Q: What kind of surface does this antibody Fv cover on its target?

A: It covers a highly charged patch of loops, short helices and strand residues on the beta subunit of a C-deglycosylation enzyme from the Terrabacteria group. All structures and binding effects here are computed, not measured, and may be mistaken.

Q: The target sequence is: MFDKYIVVEDSLKRVPGGVQFGVRLPYYRGLGLSMVETMDVTVDGERVPEENLTVTLGDRTVPFARRDDETDTIWNFGEIATVTARLPHELGPGEHQVGVNFGLRISYFPVPMVGQDAKTLKLVD

The starting Fv is: VH: QITLKESGPTLVKPTQTLTLTCTFSGFSLSTYGVGVSWIRQPPGKALEWLASIRRSGRKKNNPSLKSRLTVTKDTSKNQVVLTMTNMDPVDTATYYCARLWISDIGISALDVWGQGTLVTVSS VL: DIQMTQSPSSLSTSVGDRVTITCRASQGIYSSLAWYQQKPGKAPKLLIYAASNLQSGVASRFSGSGSGTDFTFTISSLQPEDVATYFCQQSENGIFTFGQGTKLEIK

Predicted complex (target, then binder):
């Protein structure tokens, strides 16, 4: 139901060493950042390893690889996180495809809840 | 000073289950950004990563061995336990545990290693 | 899985010489690479993490560079205590693969 809102429209921005864009959880409640089992990011079909992802929620910016330490960091419903992705090469100007695949650990689910979205976004400098 | 030490049997028969314990001091699994990894090295051959466990209990197993491996932790005892099923003579190696460290930039490394224990798999 | 090819497999050189060891990954790993030193009969020691970051307490003559698939480890001026086996290790997605190692000796 919420998958189409995962990748935030008009949010793709060039930063030193990569890009950043907005992301929403596909879940109607708040979820601790440590409960995000996977957040698979693709840029133009190429997967960005989790070691190259940084997540900003409010005033807190953390490497995604250290999300297990973020027991007090809540990603609220409707809250836009800024995801920063380090990339091996500069992207050219224009439009790029951004994809996100979530696996969320929900306390009463025996397996992670999945959600996915992909959008073509214009890269802004 | 951070130390890790491997303990367990040094001789195992084929098909048996190997259980190794890593006991460590100078840090605990309540420390942010750390975990424990298991690595082996057959005599004269390359190092092979087996499994990792983090303070949260999050685990990763080598995909080529994943059905044979179980890793667990006991935070109060500063211990991590590796279990490896269906041992075979090709599994003869020195087994190490090491501290998994996730740097502040998000890229991990094995920053402190135990001395290793030789496990021989033989009839 | 990601394969790491290390070269040379061994080398013998003189005190004071510059030493260069390379690792090549079978696919891009960005900068998720570490370098280790292992002396005979000893546990491995982390020297460099994230391709180029010197671990605390490690001598400044050691350095690393590269990204993507091609990585270089350098000892700027070889010392007698640097006799060891050196190996690289990729860490992408928390799944580790090691190079086969380079045995370094002094002539």
């Amino acid at each position: 139901m919420f998958d189409k809102y995962i990748v935030v429209e008009d949010s793709l921005k060039r930063v030193p060493g990569g890009v950043q864009f907005g992301v929403r959880l596909p879940y109607y409640r708040g979820l601790g950042l440590s409960m995000v089992e996977t957040m698979d990011v693709t840029v133009d079909g190429e997967r960005v390893p989790e070691e190259n992802l940084t997540v900003t929620l409010g005033d807190r910016t953390v490497p995604f690889a250290r999300r297990d330490d973020e027991t007090d960091t809540i990603w609220n419903f409707g809250e836009i996180a800024t995801v920063t992705a380090r990339l091996p090469h500069e992207l050219g100007p224009g439009e790029h495809q951004v994809g996100v695949n979530f696996g969320l650990r929900i306390s009463y689910f025996p397996v992670p809840m999945v959600g996915q979205d992909a959008k073509t976004l214009k890269l802004v400098d | 000073q951070i130390t890790l030490k491997e303990s367990g049997p040094t001789l195992v028969k084929p098909t048996q289950t190997l259980t190794l314990t890593c006991t460590f001091s100078g840090f605990s699994l309540s420390t942010y950004g750390v975990g424990v990894s298991w690595i082996r090295q057959p005599p004269g051959k390359a190092l092979e990563w087996l499994a990792s466990i983090r303070r949260s209990g999050r685990k990763k197993n080598n995909p080529s061995l994943k059905s044979r491996l179980t890793v667990t932790k006991d935070t109060s005892k500063n211990q991590v336990v590796l279990t490896m099923t269906n041992m075979d003579p090709v599994d003869t190696a020195t087994y190490y545990c090491a501290r998994l460290w996730i740097s502040d930039i998000g890229i991990s490394a094995l920053d402190v290693w135990g001395q290793g224990t030789l496990v021989t798999v033989s009839s | 899985d990601i394969q790491m090819t290390q070269s040379p497999s061994s080398l013998s050189t003189s005190v004071g010489d510059r030493v260069t060891i390379t690792c090549r990954a079978s696919q891009g790993i960005y900068s998720s690479l570490a370098w280790y030193q292992q002396k005979p009969g000893k546990a491995p020691k982390l020297l460099i993490y994230a391709a180029s970051n010197l671990q605390s307490g490690v001598a400044s003559r050691f350095s690393g560079s590269g990204s993507g698939t091609d990585f270089t480890f350098t000892i700027s001026s070889l010392q007698p205590e640097d006799v060891a086996t050196y190996f690289c290790q990729q860490s992408e997605n928390g799944i580790f693969t090691f190079g086969q190692g380079t045995k370094l000796e002094i002539k």

How do they meet?

A: The heavy chain (HC) mainly faces target Ala65 through Asp69, while the light chain (LC) covers Pro49 through Asn52, plus Leu87 and Pro88. Residues without a chain label belong to the target, and numbering is sequential along each chain. Every step modifies the template, meaning the best design so far.

Q: What does HC Arg54→Ile + HC Arg58→Asn do?

A: It is predicted to destabilize the complex severely. Both CDR-H2 arginines form salt bridges with Asp68, and HC Arg58 also pairs with Glu37. The variant has no reliable pose, but neutral replacements would forfeit that charge pairing.

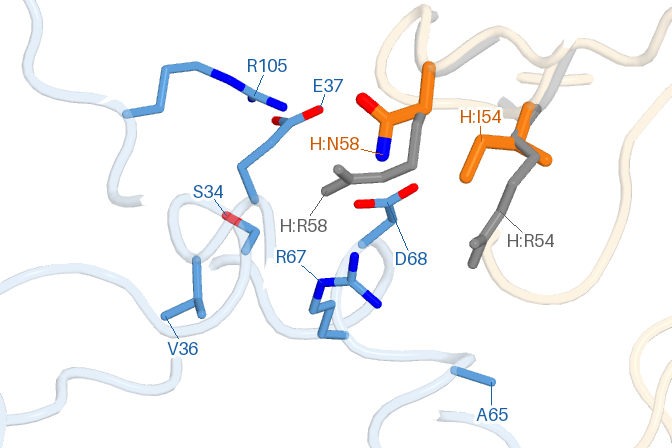
HC Arg54→Ile + HC Arg58→Asn overlaid on the template pose near Glu37, Arg67 and Asp68, with old side chains gray, new ones orange and target residues blue. Throughout, dashed lines are the polar contacts of just the one model drawn; some don't hold up in repeat predictions, and the text doesn't count them.

Q: And HC Gly33→Asn + HC Ser103→Gly?

A: This variant is expected to be a much weaker binder. HC Gly33 hydrogen-bonds to Asp69 through its backbone, while HC Ser103 only grazes Arg66. Asparagine might crowd that bond or glycine loosen CDR-H3, but the new geometry is uncertain.

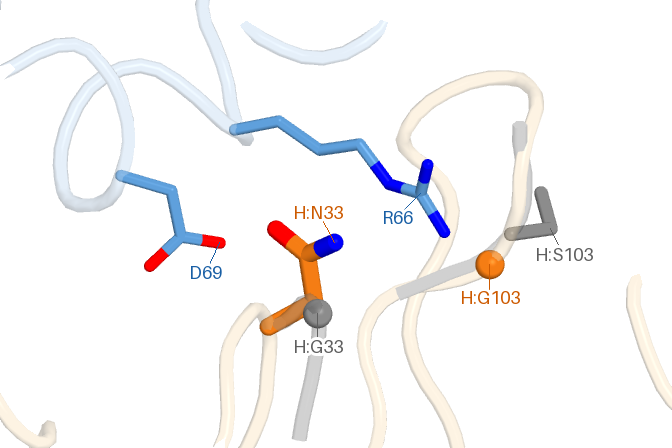
HC Gly33→Asn + HC Ser103→Gly beside Arg66 and Asp69.

Q: How does LC Ser32→Lys + LC Asn93→His fare?

A: The modelled interface deteriorates sharply. LC Ser32 hardly reaches Glu51, whereas LC Asn93 rests against Pro49 and hydrogen-bonds to Glu51 and the Glu50 backbone. Larger residues may disturb this fit, though the variant cannot be placed with confidence.

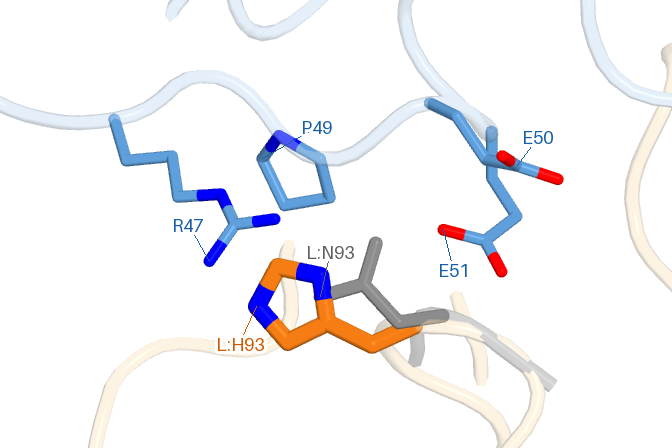
LC Asn93→His overlaid on the template pose near Pro49, Glu50 and Glu51.

Q: What about HC Tyr32→Ser + HC Ile107→Trp?

A: The modelled interface improves greatly, and this becomes the template. HC Ser32 hydrogen-bonds to Asp69, where tyrosine only packed. HC Trp107 keeps isoleucine's contact with Glu51, extends to Asn52 and Arg86, and hydrogen-bonds to Asn52. The broad indole plausibly covers this polar surface better, although the two substitutions share the credit.

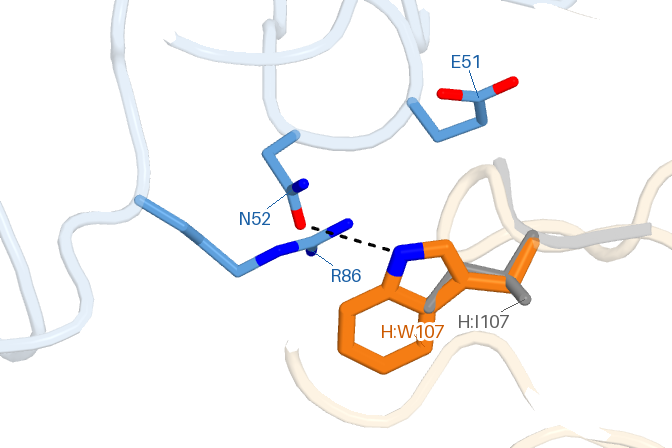
HC Ile107→Trp with Glu51, Asn52 and Arg86.

Q: What follows from HC Ser32→Val + HC Ser56→Gly?

A: A far weaker binder is expected. HC Ser32 bonds to Asp69, and HC Ser56 to Asp68 and Arg105. No dependable pose emerges, but neither replacement has a hydroxyl to offer the aspartates.

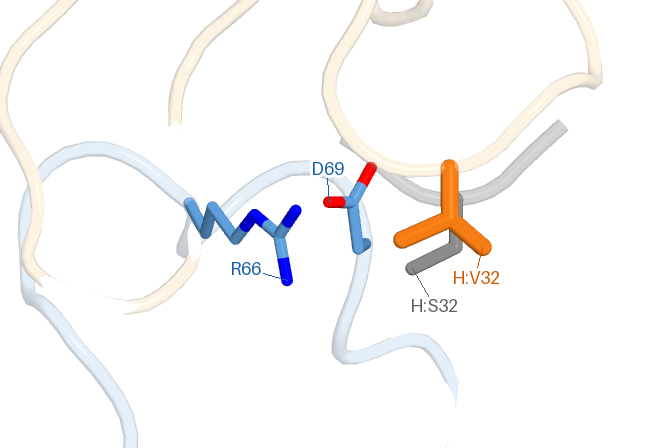
HC Ser32→Val near Arg66 and Asp69.

Q: And LC Tyr30→Ser + LC Ser91→Asn?

A: The pair is predicted to destabilize the complex strongly. LC Tyr30 lies across Pro49, Asn52, Arg86, Leu87 and Pro88 and hydrogen-bonds to the Arg86 backbone, while LC Ser91 just brushes Glu51. Serine probably cannot fill the ring's space, though the new contacts are unresolved.

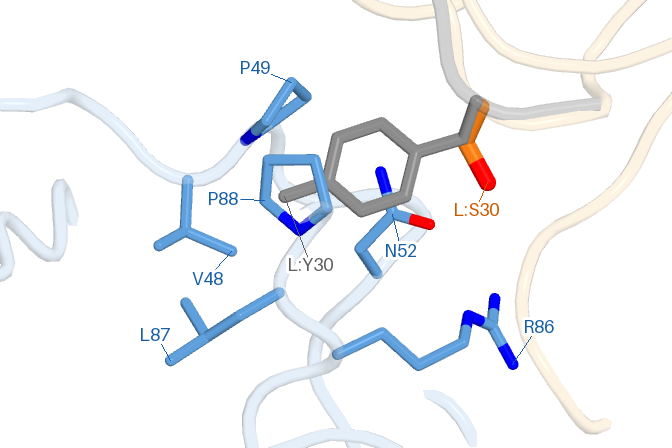
LC Tyr30→Ser overlaid on the template pose among Pro49, Asn52, Arg86 and Pro88.

Q: What happens with HC Gly57→Tyr + LC Glu92→Met?

A: The modelled interface deteriorates badly. Where glycine scarcely met Arg105, HC Tyr57 contacts Met35 and Arg105 and bonds to Glu37. LC Met92 retains the Pro49 contact. However, HC Ser32, HC Trp107 and LC Tyr30 all lose hydrogen bonds, suggesting that the local gains shift the fit elsewhere.

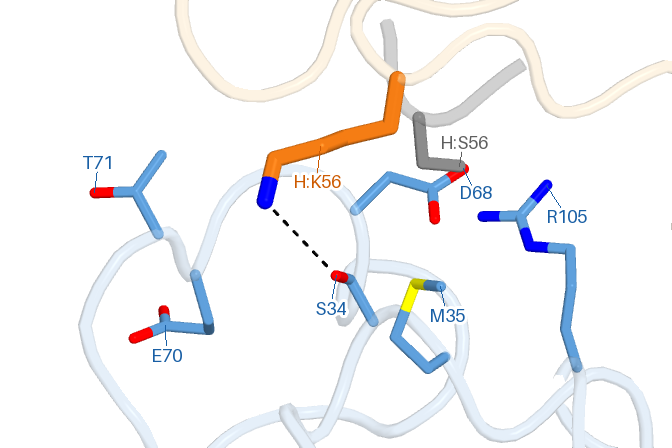
HC Ser56→Lys near Ser34, Asp68 and Arg105.

Q: That step has a predecessor on the same template, HC Ser56→Lys + HC Ile102→Val. How does it compare with the template?

A: It is expected to be a much weaker binder. HC Ser56 sits against Asp68, and HC Ile102 against Ala65 and Arg66. With no trustworthy pose, one can only infer that lysine is too long despite its suitable charge, or that valine gives up packing.

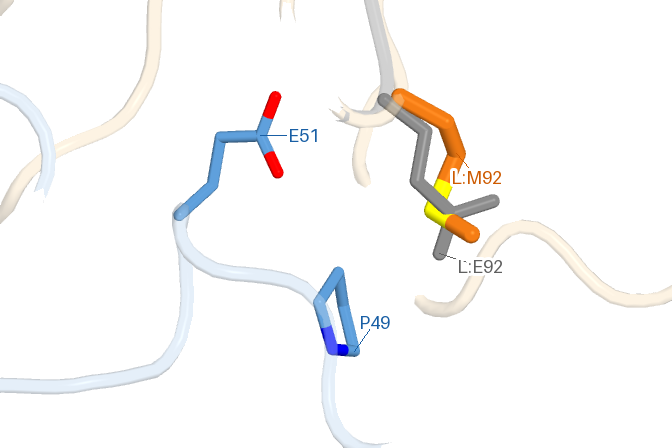
LC Glu92→Met beside Pro49 and Glu51.

Q: What does HC Arg58→Ser + HC Ser103→Asp give?

A: It is predicted to destabilize the complex. HC Ser58 bonds to Glu37 but lacks arginine's salt bridges to Glu50 and Asp68. HC Asp103 gains a backbone bond to Arg66, and HC Lys60 pairs with Glu50. That apparently falls short, with hydrogen bonds also lost from HC Ser32, HC Ile105 and HC Trp107.

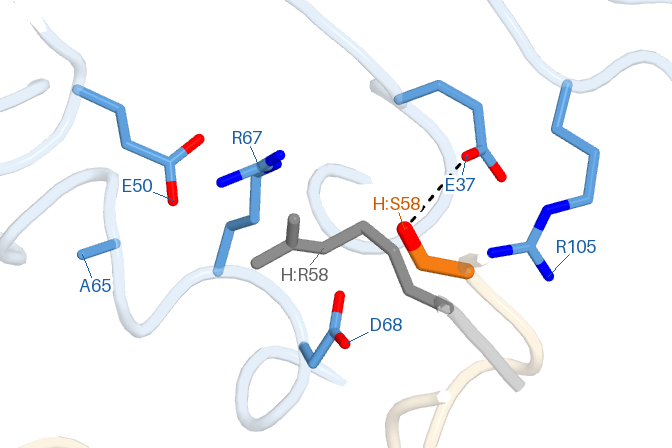
HC Arg58→Ser among Glu37, Glu50, Arg67 and Asp68.

Q: How about HC Gly106→Ser + LC Asn93→Phe?

A: The modelled interface deteriorates greatly. HC Gly106 lightly touches Glu51, Pro63 and Ala65, and may leave little room for a side chain. Phenylalanine cannot reproduce the bond from LC Asn93 to the Glu50 backbone. Either could matter, since the variant's placement is uncertain.

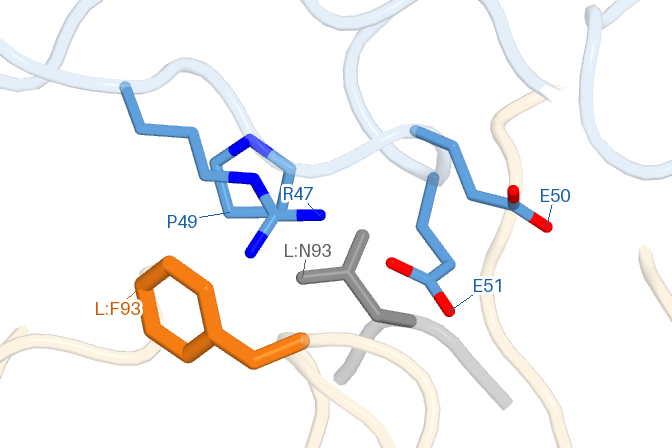
LC Asn93→Phe overlaid on the template pose near Pro49, Glu50 and Glu51.

Q: And HC Gly57→Trp + LC Tyr30→Trp?

A: This is expected to be a far weaker binder. HC Gly57 only skims Arg105, while LC Tyr30 fits between Pro49 and Pro88 and bonds to the Arg86 backbone. Indole may be too bulky at either site, but no reliable structure shows it.

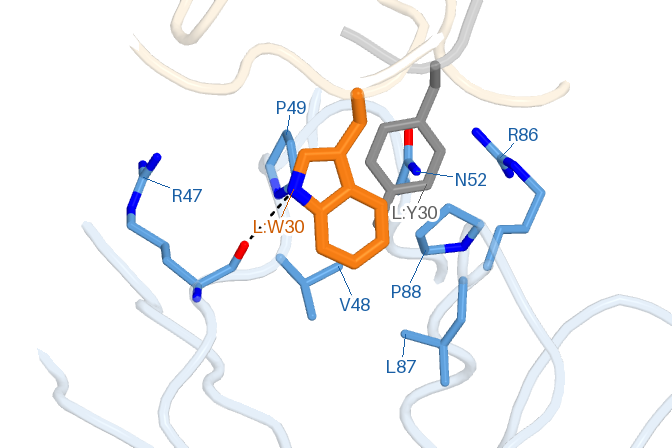
LC Tyr30→Trp among Pro49, Asn52, Arg86 and Pro88.

Q: What is the effect of HC Gly33→Ser + LC Glu92→Ser?

A: The modelled interface deteriorates. HC Ser33 keeps the backbone bond to Asp69, adds a side-chain bond and meets Arg66. Yet HC Ser32 loses its own Asp69 bond, HC Arg54 and HC Arg58 stop packing against Asp68, and LC Ser92 hardly reaches Pro49. The losses seem to outweigh the gains.

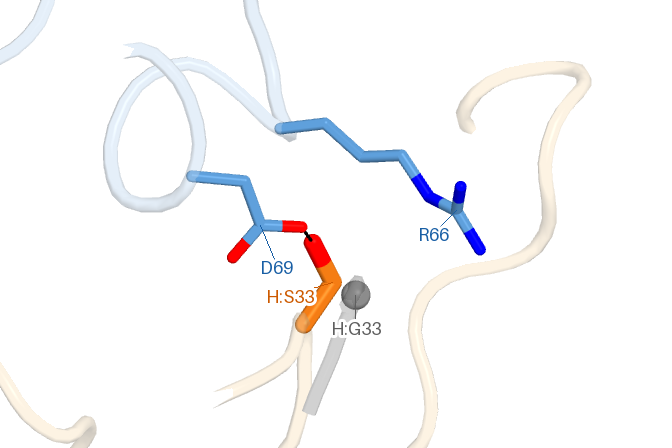
HC Gly33→Ser beside Arg66 and Asp69.

Q: What about HC Ile105→Asp + LC Asn93→Gly?

A: A weaker binder is expected. HC Asp105 loses isoleucine's backbone bond to Arg86. LC Gly93 keeps the backbone bond to Glu51 but gives up Pro49 and Glu50. HC Trp107 also lets go of Asn52, and HC Ser32 loses its Asp69 bond.

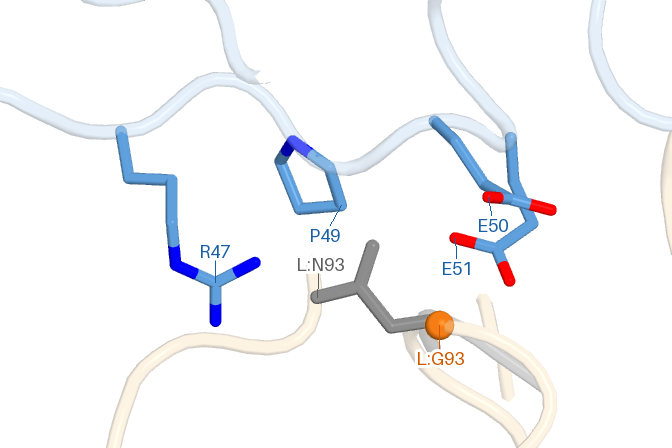
LC Asn93→Gly near Pro49, Glu50 and Glu51.

Q: And HC Ile105→Asp + LC Glu92→Thr?

A: This pair is predicted to stabilize the complex and becomes the template. The same HC contacts disappear as in the previous step, but LC Asn93 remains and LC Thr92 maintains packing against Pro49. LC Ser32 gains a bond to Glu51, and HC Arg58 to the Val36 and Glu37 backbones. Since both steps share HC Asp105, the difference lies in the LC, plausibly in keeping asparagine and removing a negative charge near Glu51.

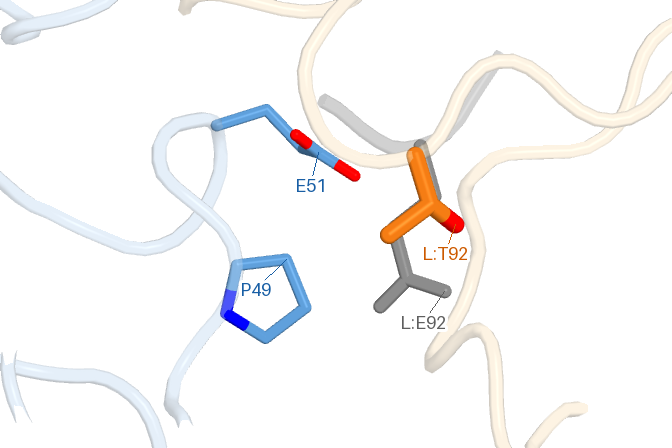
LC Glu92→Thr beside Pro49 and Glu51.

Q: How does HC Arg54→Lys + LC Asn93→Glu do?

A: The modelled interface is about as good as before, so the template stays. HC Lys54 preserves the Asp68 salt bridge and the bond to the Ala65 backbone. LC Glu93 keeps asparagine's contacts and adds a salt bridge to Arg47. Repulsion may offset this, as the glutamate lies near Glu50 and Glu51 and the lysine near Arg67.

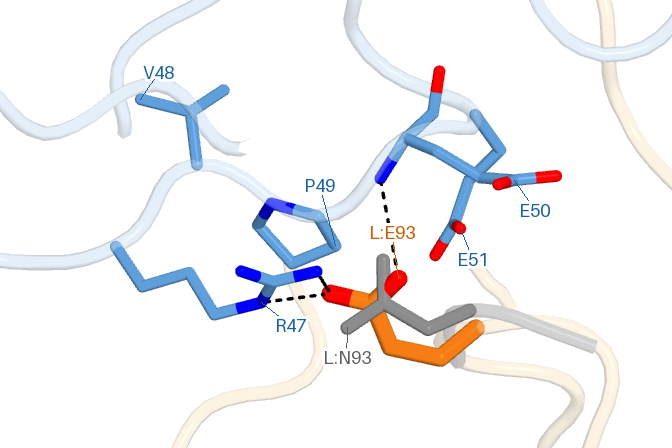
LC Asn93→Glu among Arg47, Pro49, Glu50 and Glu51.

Q: What comes of HC Arg54→Tyr + HC Arg55→Lys?

A: It is expected to be a stronger binder and becomes the template. HC Tyr54 rests against Asp68, without the former salt bridge or Ala65 bond. HC Lys55 keeps the Asp69 salt bridge but stops packing against Asp68. LC Asn93 gains contact with Arg47 and LC Gly94 bonds to Glu51, while HC Arg58 loses bonds to the target backbone. Less crowding of positive charge in CDR-H2 may help, but the contacts alone do not explain the gain.

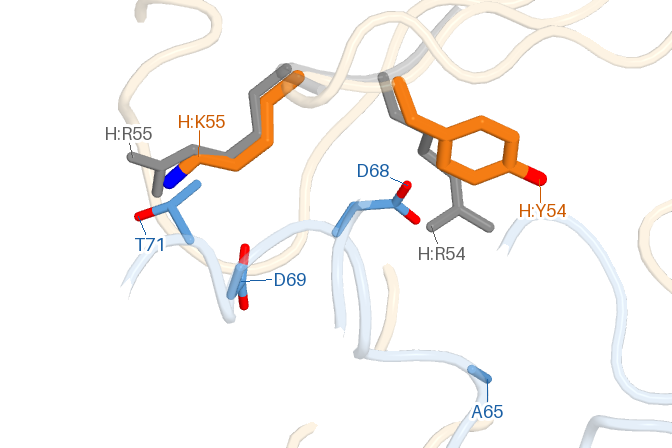
HC Arg54→Tyr + HC Arg55→Lys near Ala65, Asp68 and Asp69.

Q: And HC Ser103→Asp + LC Tyr30→Val?

A: That is predicted to destabilize the complex greatly. HC Asp103 keeps serine's backbone bond to Arg66. LC Val30 merely grazes Asn52, losing the ring's broad packing and its bond to the Arg86 backbone. That loss is the likelier cause, though it is not isolated.

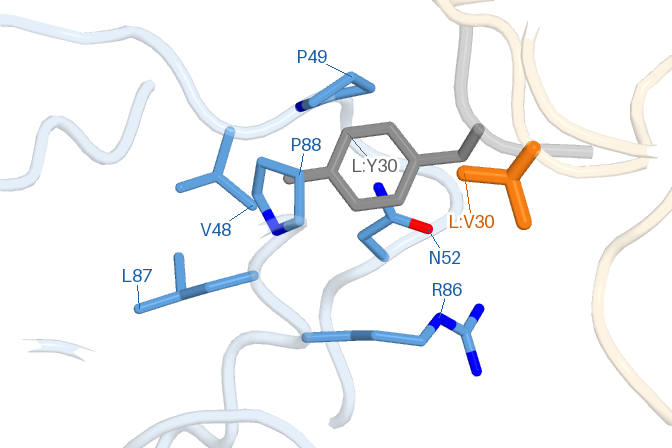
LC Tyr30→Val among Pro49, Asn52, Arg86 and Pro88.

Q: Which design ranks highest overall?

A: The one carrying HC Tyr32→Ser + HC Arg54→Tyr + HC Arg55→Lys + HC Ile105→Asp + HC Ile107→Trp + LC Glu92→Thr. Its interface is confidently modelled, and it is expected to be a much stronger binder than the start.

Its sequence is: VH: QITLKESGPTLVKPTQTLTLTCTFSGFSLSTSGVGVSWIRQPPGKALEWLASIYKSGRKKNNPSLKSRLTVTKDTSKNQVVLTMTNMDPVDTATYYCARLWISDDGWSALDVWGQGTLVTVSS VL: DIQMTQSPSSLSTSVGDRVTITCRASQGIYSSLAWYQQKPGKAPKLLIYAASNLQSGVASRFSGSGSGTDFTFTISSLQPEDVATYFCQQSTNGIFTFGQGTKLEIK

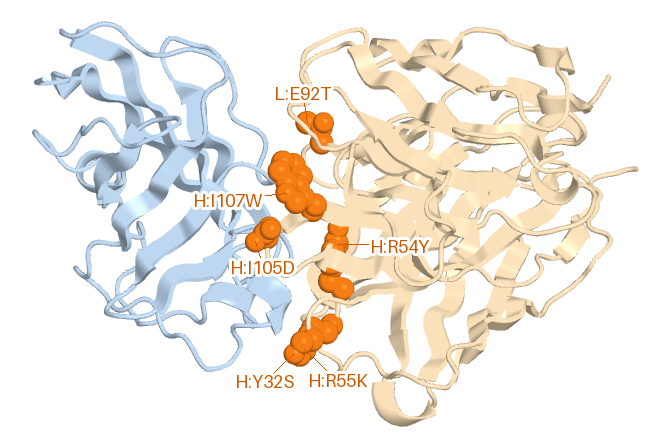
The whole complex, with the target pale blue, the binder pale orange and side chains that differ from the start as orange spheres.

Q: What does this target want from a binder?

A: The predictions favor positive charges and small hydrogen-bonding residues facing its acidic groups: HC Lys55 at Asp69, HC Arg58 at Glu50 and Asp68, HC Ser56 at Asp68, and the HC Gly33 backbone at Asp69. HC position 54 need not be charged. In CDR-H3, they favor HC Ile102 against Ala65 and Arg66, HC Asp104 paired with Arg66, and the large HC Trp107 over Glu51.

On the other chain, they favor LC Tyr30 spanning Pro49 and Pro88, neutral LC Thr92 against Pro49, and a polar side chain at LC position 93 that can bond to the Glu50 backbone.

Because substitutions come in pairs, single-position lessons are tentative. Still, the predictions argue against replacing LC Tyr30 or HC Ser56, shortening HC Arg58, putting a ring or glycine at LC position 93, and enlarging the glycines at HC positions 33, 57 and 106.